# Shaping a minibinder against an archaeal glycosyltransferase

Let's begin with a tryptophan. It sits on a helix near the end of our target chain, a glycosyltransferase or glycosyltransferase domain from Methanosarcina siciliae, and offers both a broad ring to pack against and a hydrogen-bond donor. Facing it is a helical minibinder of 78 residues.

Here is the target: MIFVSVGFHDQGFERLIKKMDEIAGKINEKVIMQIGHTNYTPKNAEFFRFKDSDEDIKYLCHEARVVVTHGGMSIMTALEQGTPVVAVPRLKKYGEHTNDHQIDIINQLIKENKITAVYDVDQIEDKLNNAGTILDAISMNNGQIVSFLRNWIQKLVI

And here is the starting binder: SLIYREGVRFMVKYLRVPKMQGANPDDLADGVKVVAEFLREIGDPKLMNAFKSDLYELADYLKDKDPKGVKEIEKLLN

This is the structural model for those sequences.
Amino acid sequence: MIFVSVGFHDQGFERLIKKMDEIAGKINEKVIMQIGHTNYTPKNAEFFRFKDSDEDIKYLCHEARVVVTHGGMSIMTALEQGTPVVAVPRLKKYGEHTNDHQIDIINQLIKENKITAVYDVDQIEDKLNNAGTILDAISMNNGQIVSFLRNWIQKLVI
Amino acid sequence: SLIYREGVRFMVKYLRVPKMQGANPDDLADGVKVVAEFLREIGDPKLMNAFKSDLYELADYLKDKDPKGVKEIEKLLN
């Protein structure tokens, strides 16, 4: 099962949801989507907007073979469950609202080999087919904990 | 502020990934200590109290693996 999460940002994430709905219509694998505030309604996948409990999202991340998400806390929830992540960041060139911390998180996690990032949604399907290799790399990179956290704190502090 | 709360929440979730994957206890303890030191430097009791239980949970996991690191973490959380 593929779990797609765009969180609860007021803008939603049409570019990701539309592309994942297209993929869901082409493949035999079940796709479940948290679409949040996204106006587009999926035609080819099970979807919901929000869950009452973080445990419900955690369970979906655990059951998924891969999580596709915009970024932020959804990445860490999936990694905490041991599930590979394909991150599709919001981009200003598409009028998608994001903050600088989300981009910095994604860039650092790529450097640590913890996630795959996709900026062009036409590349998502290929990355879904290769998702299993990310988990093994995560296990080998745990020696960077302090440097990651200090870099993150530096970017929080003005 | 909300930025610090979300920033610390991210760091706590990040620490849980190495814990699940059997990271070196000394490295994990040093990571928990970095977060505890940051919360102490901010000096906001509401923010510290919001994450104190998560940090004690991580320290409890470490108590038999790095007892010296745990003692340092506990001093920062008091």
């Amino acid at each position: 099962m593929i779990f797609v999460s765009v969180g609860f940002h007021d803008q939603g994430f049409e570019r990701l949801i539309k592309k994942m709905d297209e993929i869901a219509g082409k493949i035999n694998e079940k796709v479940i989507m948290q679409i949040g505030h996204t106006n587009y309604t999926p035609k080819n996948a099970e979807f919901f907007r929000f869950k009452d409990s973080d445990e419900d999202i955690k369970y979906l991340c655990h059951e998924a073979r891969v999580v596709v998400t915009h970024g932020g806390m959804s990445i860490m929830t999936a990694l905490e469950q041991g599930t590979p992540v394909v991150a599709v960041p919001r981009l200003k060139k598409y009028g998608e609202h994001t903050n600088d911390h989300q981009i910095d998180i994604i860039n650092q996690l790529i450097k640590e080999n913890k996630i795959t990032a996709v900026y062009d949604v036409d590349q998502i399907e290929d990355k879904l087919n290769n998702a299993g290799t990310i988990l093994d790399a995560i296990s080998m990179n745990n020696g960077q904990i302090v440097s990651f956290l200090r870099n993150w704190i530096q970017k929080l502090v003005i | 502020s909300l930025i610090y709360r979300e920033g610390v929440r991210f760091m706590v979730k990040y620490l849980r990934v190495p814990k699940m994957q059997g990271a070196n206890p000394d490295d994990l303890a040093d990571g928990v200590k970095v977060v505890a030191e940051f919360l102490r430097e901010i000096g906001d009791p509401k923010l510290m109290n919001a994450f104190k239980s998560d940090l004690y949970e991580l320290a409890d996991y470490l108590k038999d693996k790095d007892p010296k690191g745990v003692k340092e973490i506990e001093k920062l959380l008091n």

That tryptophan is the target's Trp152. The binder's first helix runs past it and on toward the target's Glu80 and Ile145, while its second helix lies against the stretch from Val146 to Val157. Every structure and outcome we discuss is computed, and none comes from an experiment. Mutations are always in the binder, and each variant is compared with the reference, the best design so far.

## 1. Ile3Leu and Glu6Lys

Together, Ile3Leu and Glu6Lys are predicted to impair binding. Both sit early in the first helix, where Ile3 only grazes the target's Leu156 and Glu6 its Met73. The variant cannot be placed reliably on the target, and such light contacts do little to explain why.

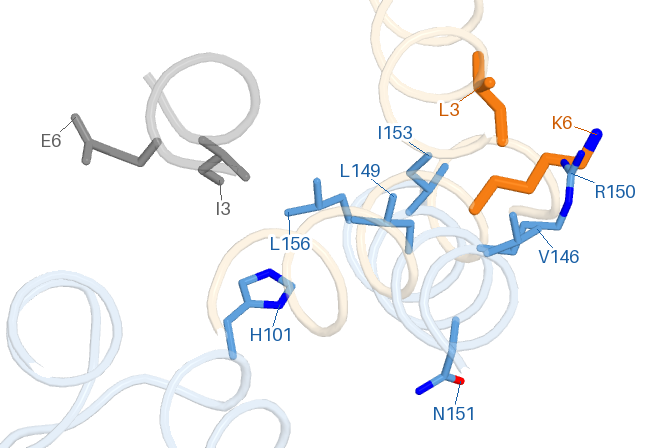
Ile3Leu and Glu6Lys are overlaid on the earlier pose near the target's His101, Ile153 and Leu156, with old side chains gray, new ones orange and target residues blue. Only one of the repeated predictions is pictured each time, with dashes for its possible hydrogen bonds; some don't hold up in repeat predictions, and the text doesn't count them.

## 2. Met11Leu and Tyr14Thr

The calculation disfavors Met11Leu with Tyr14Thr. In the reference, Met11 lies against the target's Leu149, Trp152 and Ile153. Tyr14 spans the target's Met76, Lys114, Ile145, Phe148 and Leu149 and hydrogen-bonds to Glu112. No dependable pose emerges for the variant. Threonine is probably too short to cover that surface, though the branched leucine may also fit poorly.

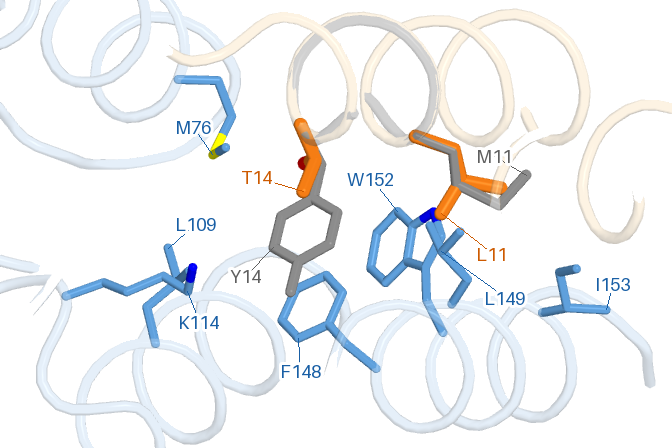
Tyr14Thr and Met11Leu are superposed on the earlier pose beside the target's Met76, Phe148, Leu149 and Trp152.

## 3. Gln21Tyr and Val34Phe

Gln21Tyr combined with Val34Phe is predicted to impair binding. Gln21, late in the first helix, touches the target's Ile138; Val34, on the second, rests against its Val146 and Arg150. With aromatic rings at both positions, the placement becomes uncertain. Crowding is plausible, but we cannot say which ring would cause it.

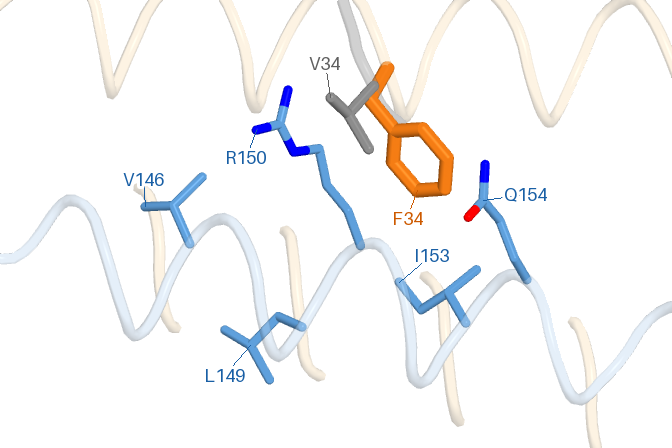
Val34Phe is shown with the target's Val146, Leu149, Arg150 and Ile153.

## 4. Phe10Ala, Lys13Ser, Arg16Asn and Glu37Pro

Phe10Ala, Lys13Ser, Arg16Asn and Glu37Pro are jointly disfavored by the calculation. Phe10 nestles among the target's Met73, Met76, Ile105, Phe148 and Trp152. Lys13 lies across the same methionines, Arg16 forms a salt bridge with the target's Glu80, and Glu37 skims its Arg150. The variant gives up a ring, shortens two basic side chains and puts proline in a helix. Any of these could explain why it finds no clear pose.

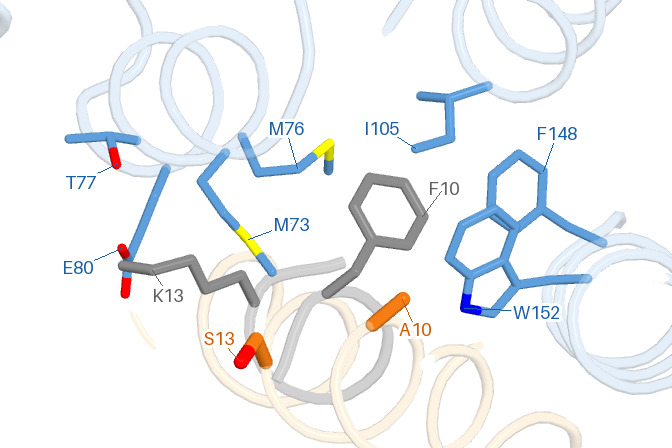
Phe10Ala and Lys13Ser are laid over the earlier pose with the target's Met73, Met76, Glu80 and Trp152.

## 5. Phe10Val and Arg16Gln

Now take Phe10Val with Arg16Gln, a pair predicted to impair binding. Valine is hydrophobic, but presumably cannot fill the space that Phe10 occupies between the target's methionines and aromatic rings. Glutamine lacks the charge to pair with the target's Glu80. The pose is unresolved, and this variant alone cannot separate the two effects.

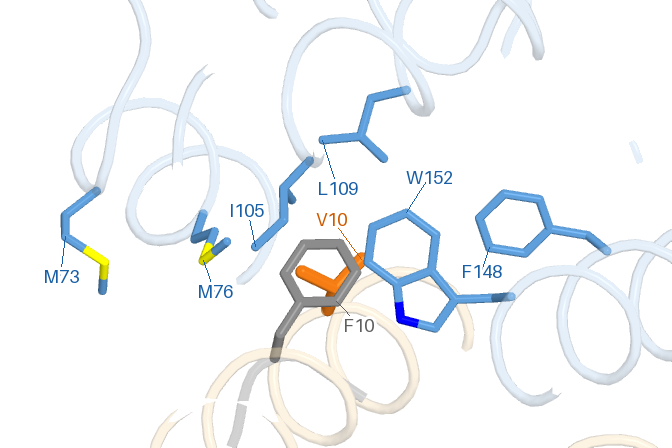
Phe10Val appears among the target's Met73, Met76, Phe148 and Trp152.

## 6. Arg9Asn, Met20Pro, Ala23Thr and Asp30Ser

The set Arg9Asn, Met20Pro, Ala23Thr and Asp30Ser is disfavored by the calculation. Originally, Arg9 touches the target's Met73, Met20 its Glu80 and the loop residue Ala23 its Asn142, while Asp30 just reaches its Val146. We get no trustworthy complex. Proline is one suspect, since it cannot donate the backbone hydrogen bond that a helix normally uses.

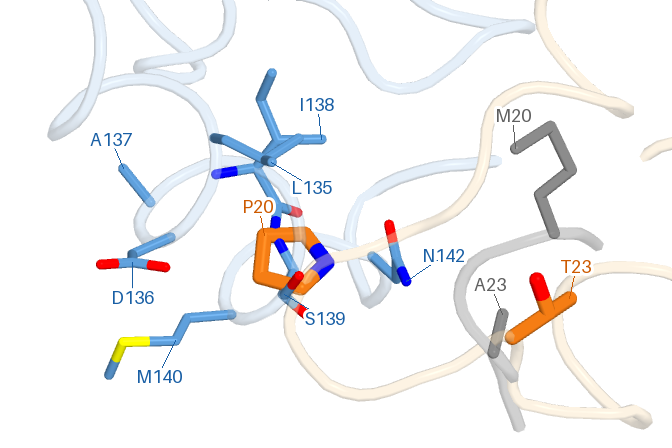
Met20Pro and Ala23Thr are mapped onto the earlier pose near the target's Ile138, Met140 and Asn142.

## 7. Arg9Phe, Lys13Glu, Val17Ala and Pro18Met

Arg9Phe, Lys13Glu, Val17Ala and Pro18Met leave predicted binding about the same. Phe9 still meets the target's Met73, Met18 its Ile145, and Glu13 its Met73 and Met76, although Glu13 brings a like charge close to Glu80. Ala17 gives up the target's Leu79. The binder's Arg16 loses its salt bridge, and its Val34 gains contact with the target's Leu149. Gains and losses may cancel, or that bridge may matter little. We keep the starting design.

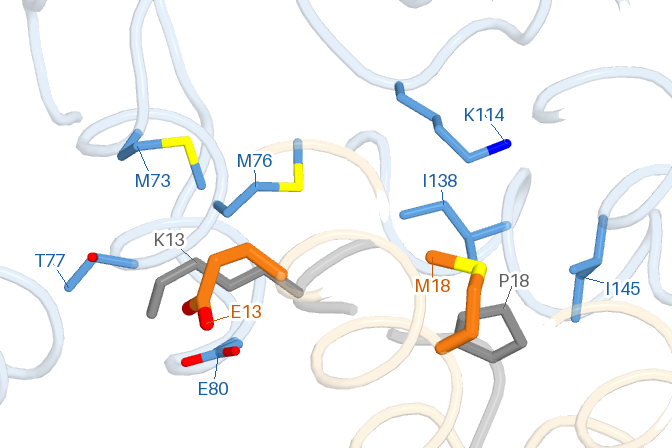
Lys13Glu and Pro18Met are drawn with the target's Met73, Met76, Glu80 and Ile145.

## 8. Gly7Leu and Ala23Thr

The calculation disfavors Gly7Leu paired with Ala23Thr. The backbone of Gly7 hydrogen-bonds to the target's Trp152, and Ala23 sits against its Asn142. Added bulk could disturb either close approach, but without a reliable pose that remains a guess.

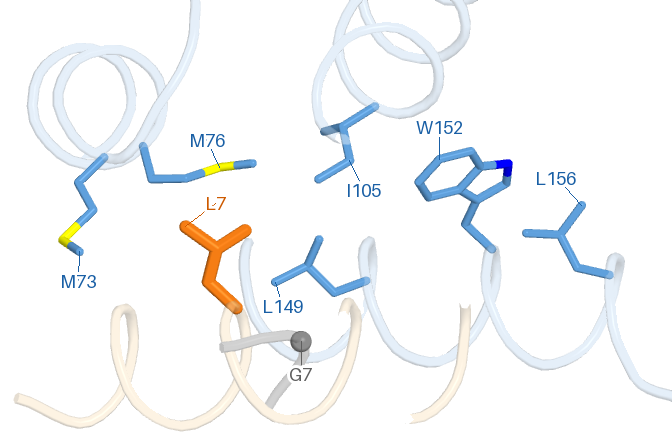
Gly7Leu is seen beside the target's Leu149, Trp152 and Leu156.

## 9. Pro18Arg, Ala23Glu, Asp27Gln and Tyr56Arg

Pro18Arg, Ala23Glu, Asp27Gln and Tyr56Arg together are predicted to improve binding. Pro18 touched only the target's Ile145. Arg18 keeps that contact, adds Met140, and hydrogen-bonds to Asn141 and the backbone of Gly143. A long side chain tipped with donors suits a loop that offers acceptors, and removing proline may also steady the helix.

Glu23 exchanges the target's Asn142 for Ile145, Gln27 stays marginal, and position 56 remains off the interface. The binder's Phe10 and Gln21 pick up the target's Leu109 and Met140, respectively. Arg18 is the likeliest contributor, though it is not tested alone. All four mutations enter the reference.

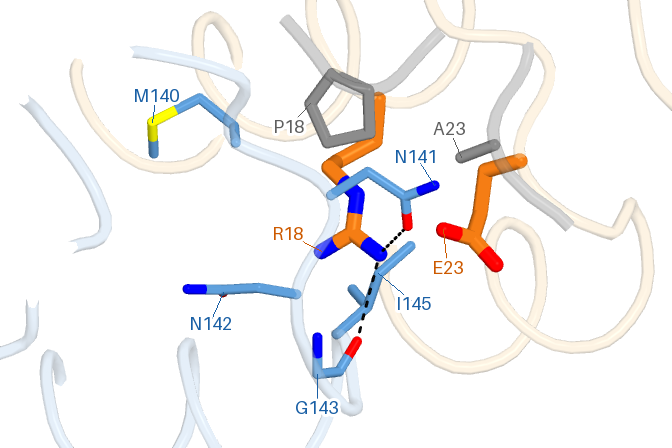
Pro18Arg and Ala23Glu are displayed with the target's Met140, Asn141, Gly143 and Ile145.

## 10. Arg18Lys and Val34Pro

Arg18Lys with Val34Pro is predicted to impair binding severely. Lysine keeps the charge, but not the forked arginine head that bonds to the target's loop. Proline may distort the second helix just where it meets the target's Val146 and Arg150. No convincing pose remains to tell these explanations apart.

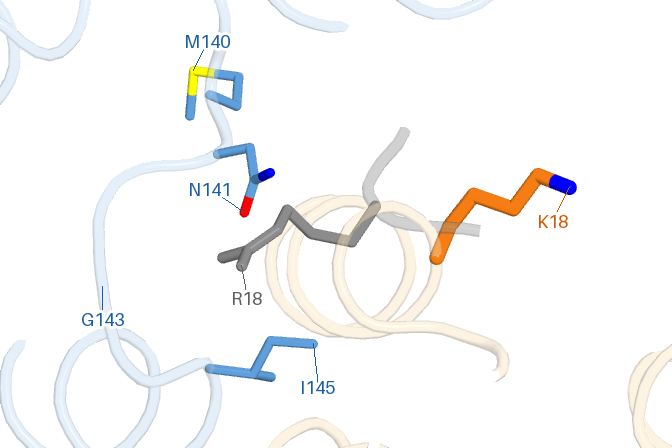
Arg18Lys is overlaid on the earlier pose next to the target's Met140, Asn141, Gly143 and Ile145.

## 11. Leu2Lys and Arg9Met

Leu2Lys and Arg9Met are favored by the calculation. Position 2 has no lasting target contact before or after, and Met9 lies on the target's Met73 just as Arg9 did. An uncharged side chain may suit that greasy neighbor better, and lysine may suit the solvent, but the unchanged contacts cannot settle it. We carry both mutations forward.

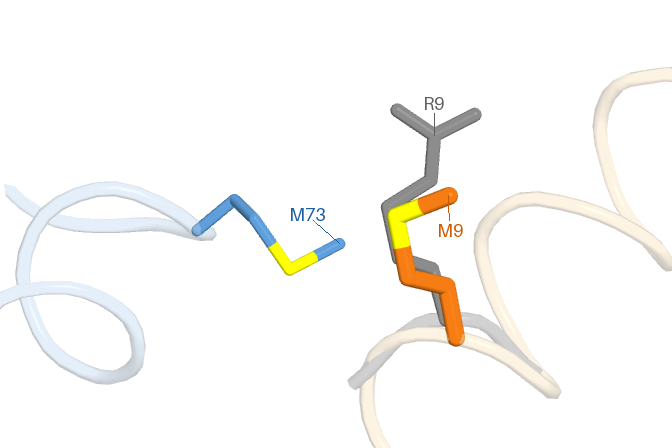
Arg9Met is shown next to the target's Met73.

## 12. Leu15Ser and Val34Ala

The calculation strongly disfavors Leu15Ser with Val34Ala. Leu15 covers the target's Leu149, and Val34 its Val146 and Arg150, so both binder helices meet the same target helix here. Shrinking the two side chains probably removes a shared hydrophobic support, and the variant has no well-defined placement.

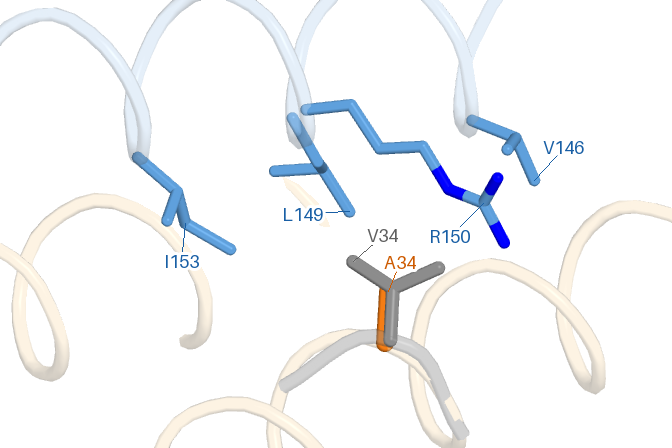
Val34Ala is superposed on the earlier pose by the target's Val146, Leu149, Arg150 and Ile153.

## 13. Phe10Trp and Phe38Tyr

Phe10Trp alongside Phe38Tyr is predicted to impair binding. Trp10 reaches the target's Gly72 but loses Phe148. On the second helix, Tyr38 keeps the target's Ile153 and Leu156 but loses Val157. Both rings gain size and a polar group, and these nonpolar surfaces seem better matched by plain phenylalanine.

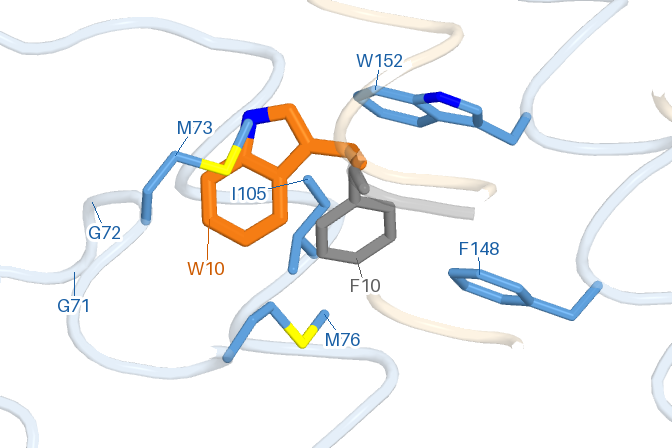
Phe10Trp is pictured among the target's Gly72, Met73, Met76, Phe148 and Trp152.

## 14. Arg16Gln and Arg18His

With Arg16Gln and Arg18His, predicted binding is essentially unchanged. Gln16 gives up the salt bridge to the target's Glu80. In this reference, Arg18 pairs with the target's Glu112 and bonds to Asn141; His18 instead hydrogen-bonds to Glu112 and touches Lys114, keeping Ile145. The binder's Tyr14 gains a hydrogen bond to the target's Gln108, and Glu23 trades the target's Ile145 for a salt bridge with Lys114.

This polar rim seems able to rearrange, which points to Phe10Val as the likelier problem in variant 5. The reference stays.

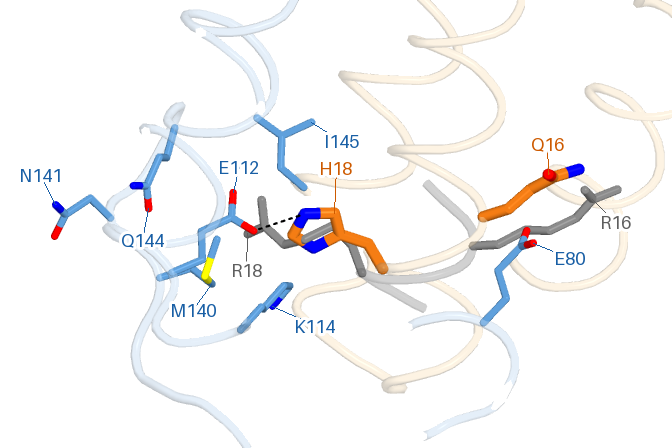
Arg18His and Arg16Gln appear with the target's Glu80, Glu112, Lys114 and Asn141.

## 15. Phe10Tyr and Gln21Leu

Phe10Tyr plus Gln21Leu is heavily disfavored by the calculation. Tyr10 hydrogen-bonds to the target's Gln102 and touches Gly72, but leaves Met76 and Phe148. Leu21 cannot keep glutamine's hydrogen bond to the target's Lys114, and swaps Ile138 for Leu135. The binder's Arg16 and Val17 lose their salt bridge and packing, respectively, with the target's Glu80. The hydroxyl may pull the ring out of position, so a new hydrogen bond need not be a gain.

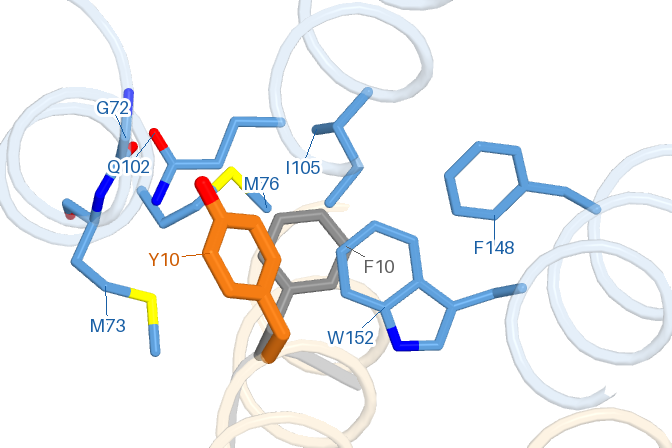
Phe10Tyr is drawn with the target's Met76, Gln102, Phe148 and Trp152.

## 16. Gly7Phe, Val17Ile, Arg18Lys and Glu23Thr

Gly7Phe, Val17Ile, Arg18Lys and Glu23Thr are predicted to impair binding. Phe7 keeps the backbone bond to the target's Trp152 and adds packing there and on His101, Lys155 and Leu156, so position 7 can accommodate a side chain. The binder's Ile3 also settles on that leucine. But Ile17 loses the target's Met76, and Lys18 loses its Glu112 and Asn141, touching only Ile145, as Thr23 does. The extra packing apparently fails to offset these losses.

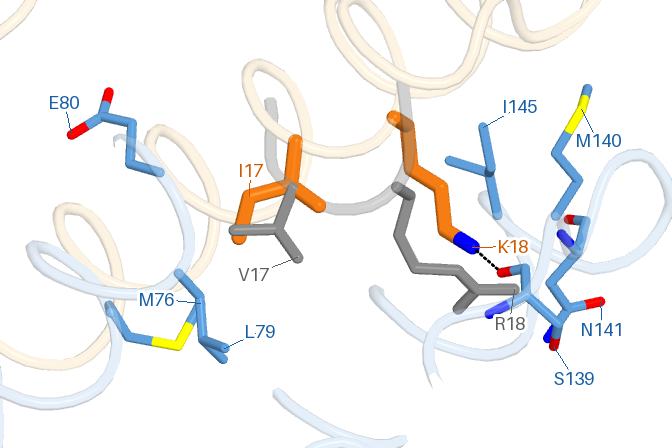
Arg18Lys and Val17Ile are shown with the target's Met76, Leu79, Asn141 and Ile145.

## 17. Lys13Gln and Leu28Met

A large drop in predicted binding follows Lys13Gln with Leu28Met. Lys13 now lies over the target's Met73 and Met76 and forms a salt bridge with Glu80; Leu28 only brushes its Ile145. The variant lacks a credible pose. Charge loss is a tempting explanation, but variant 7 tolerates glutamate at position 13, so altered packing around the binder's Leu28 may also matter.

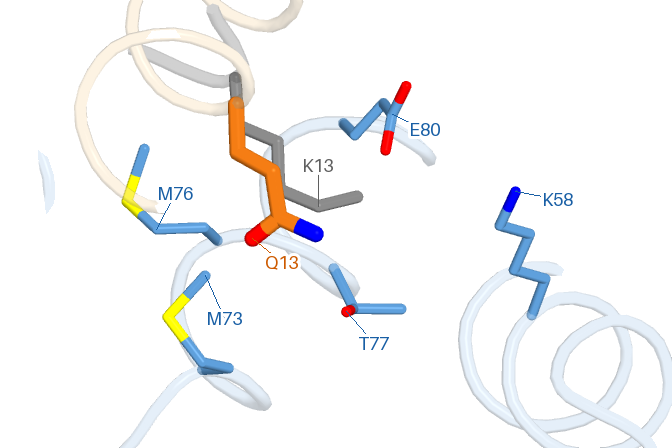
Lys13Gln is seen near the target's Lys58, Met73, Met76 and Glu80.

## 18. Leu58Phe and Asp66Asn

The calculation strongly favors Leu58Phe with Asp66Asn. Position 58 is in the binder's third helix and position 66 in a loop, and neither holds a contact with the target, before or after. Yet the binder's Met9 gains the target's Asp54, Phe10 its Gly72, and Tyr14 its Leu109. Perhaps a better-packed binder presents its first helix differently, though the contacts do not reveal the cause. Both mutations join the reference.

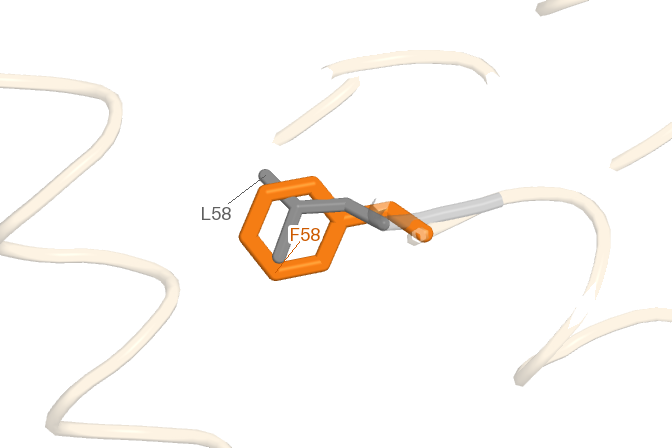
Leu58Phe is shown with no target residue near enough to draw.

## What this target wants

Our best design is variant 18, which combines Leu2Lys, Arg9Met, Pro18Arg, Ala23Glu, Asp27Gln, Tyr56Arg, Leu58Phe and Asp66Asn. It has a confidently modelled interface and is predicted to bind far better than the start.

Its sequence is: SKIYREGVMFMVKYLRVRKMQGENPDQLADGVKVVAEFLREIGDPKLMNAFKSDLREFADYLKDKNPKGVKEIEKLLN

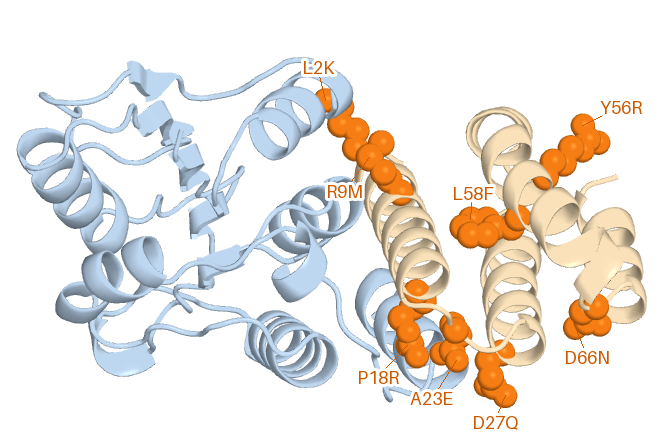
The final complex has the target in pale blue and the binder in pale orange, with side chains that differ from the start as orange spheres.

The predictions favor a hydrophobic center. The binder's Phe10, Met11, Tyr14 and Leu15 cover the patch formed by the target's Met76, Phe148, Leu149 and Trp152, and the backbone of Gly7 bonds to that tryptophan. Medium-sized nonpolar residues fit beside them, with Met9 on the target's Met73 and Val17 on its Leu79. From the second helix, Val34 and Phe38 extend the cover from the target's Val146 to Val157.

Around the edge, the predictions favor polar side chains with reach: Arg18 for the backbone of the target's Asn141 and Gly143, Gln21 for its Asn113 and Asn141, and Lys13 and Arg16 for its Glu80, with Lys13 also meeting Asp54. The arginines appear more negotiable than the center, and positions away from the interface deserve attention too.

Since mutations always come in groups, the cautions are inferences. The predictions argue against new prolines in the contacting helices, lysine at position 18, shrinking the central hydrophobic residues, and making Phe10 or Val34 either larger or smaller.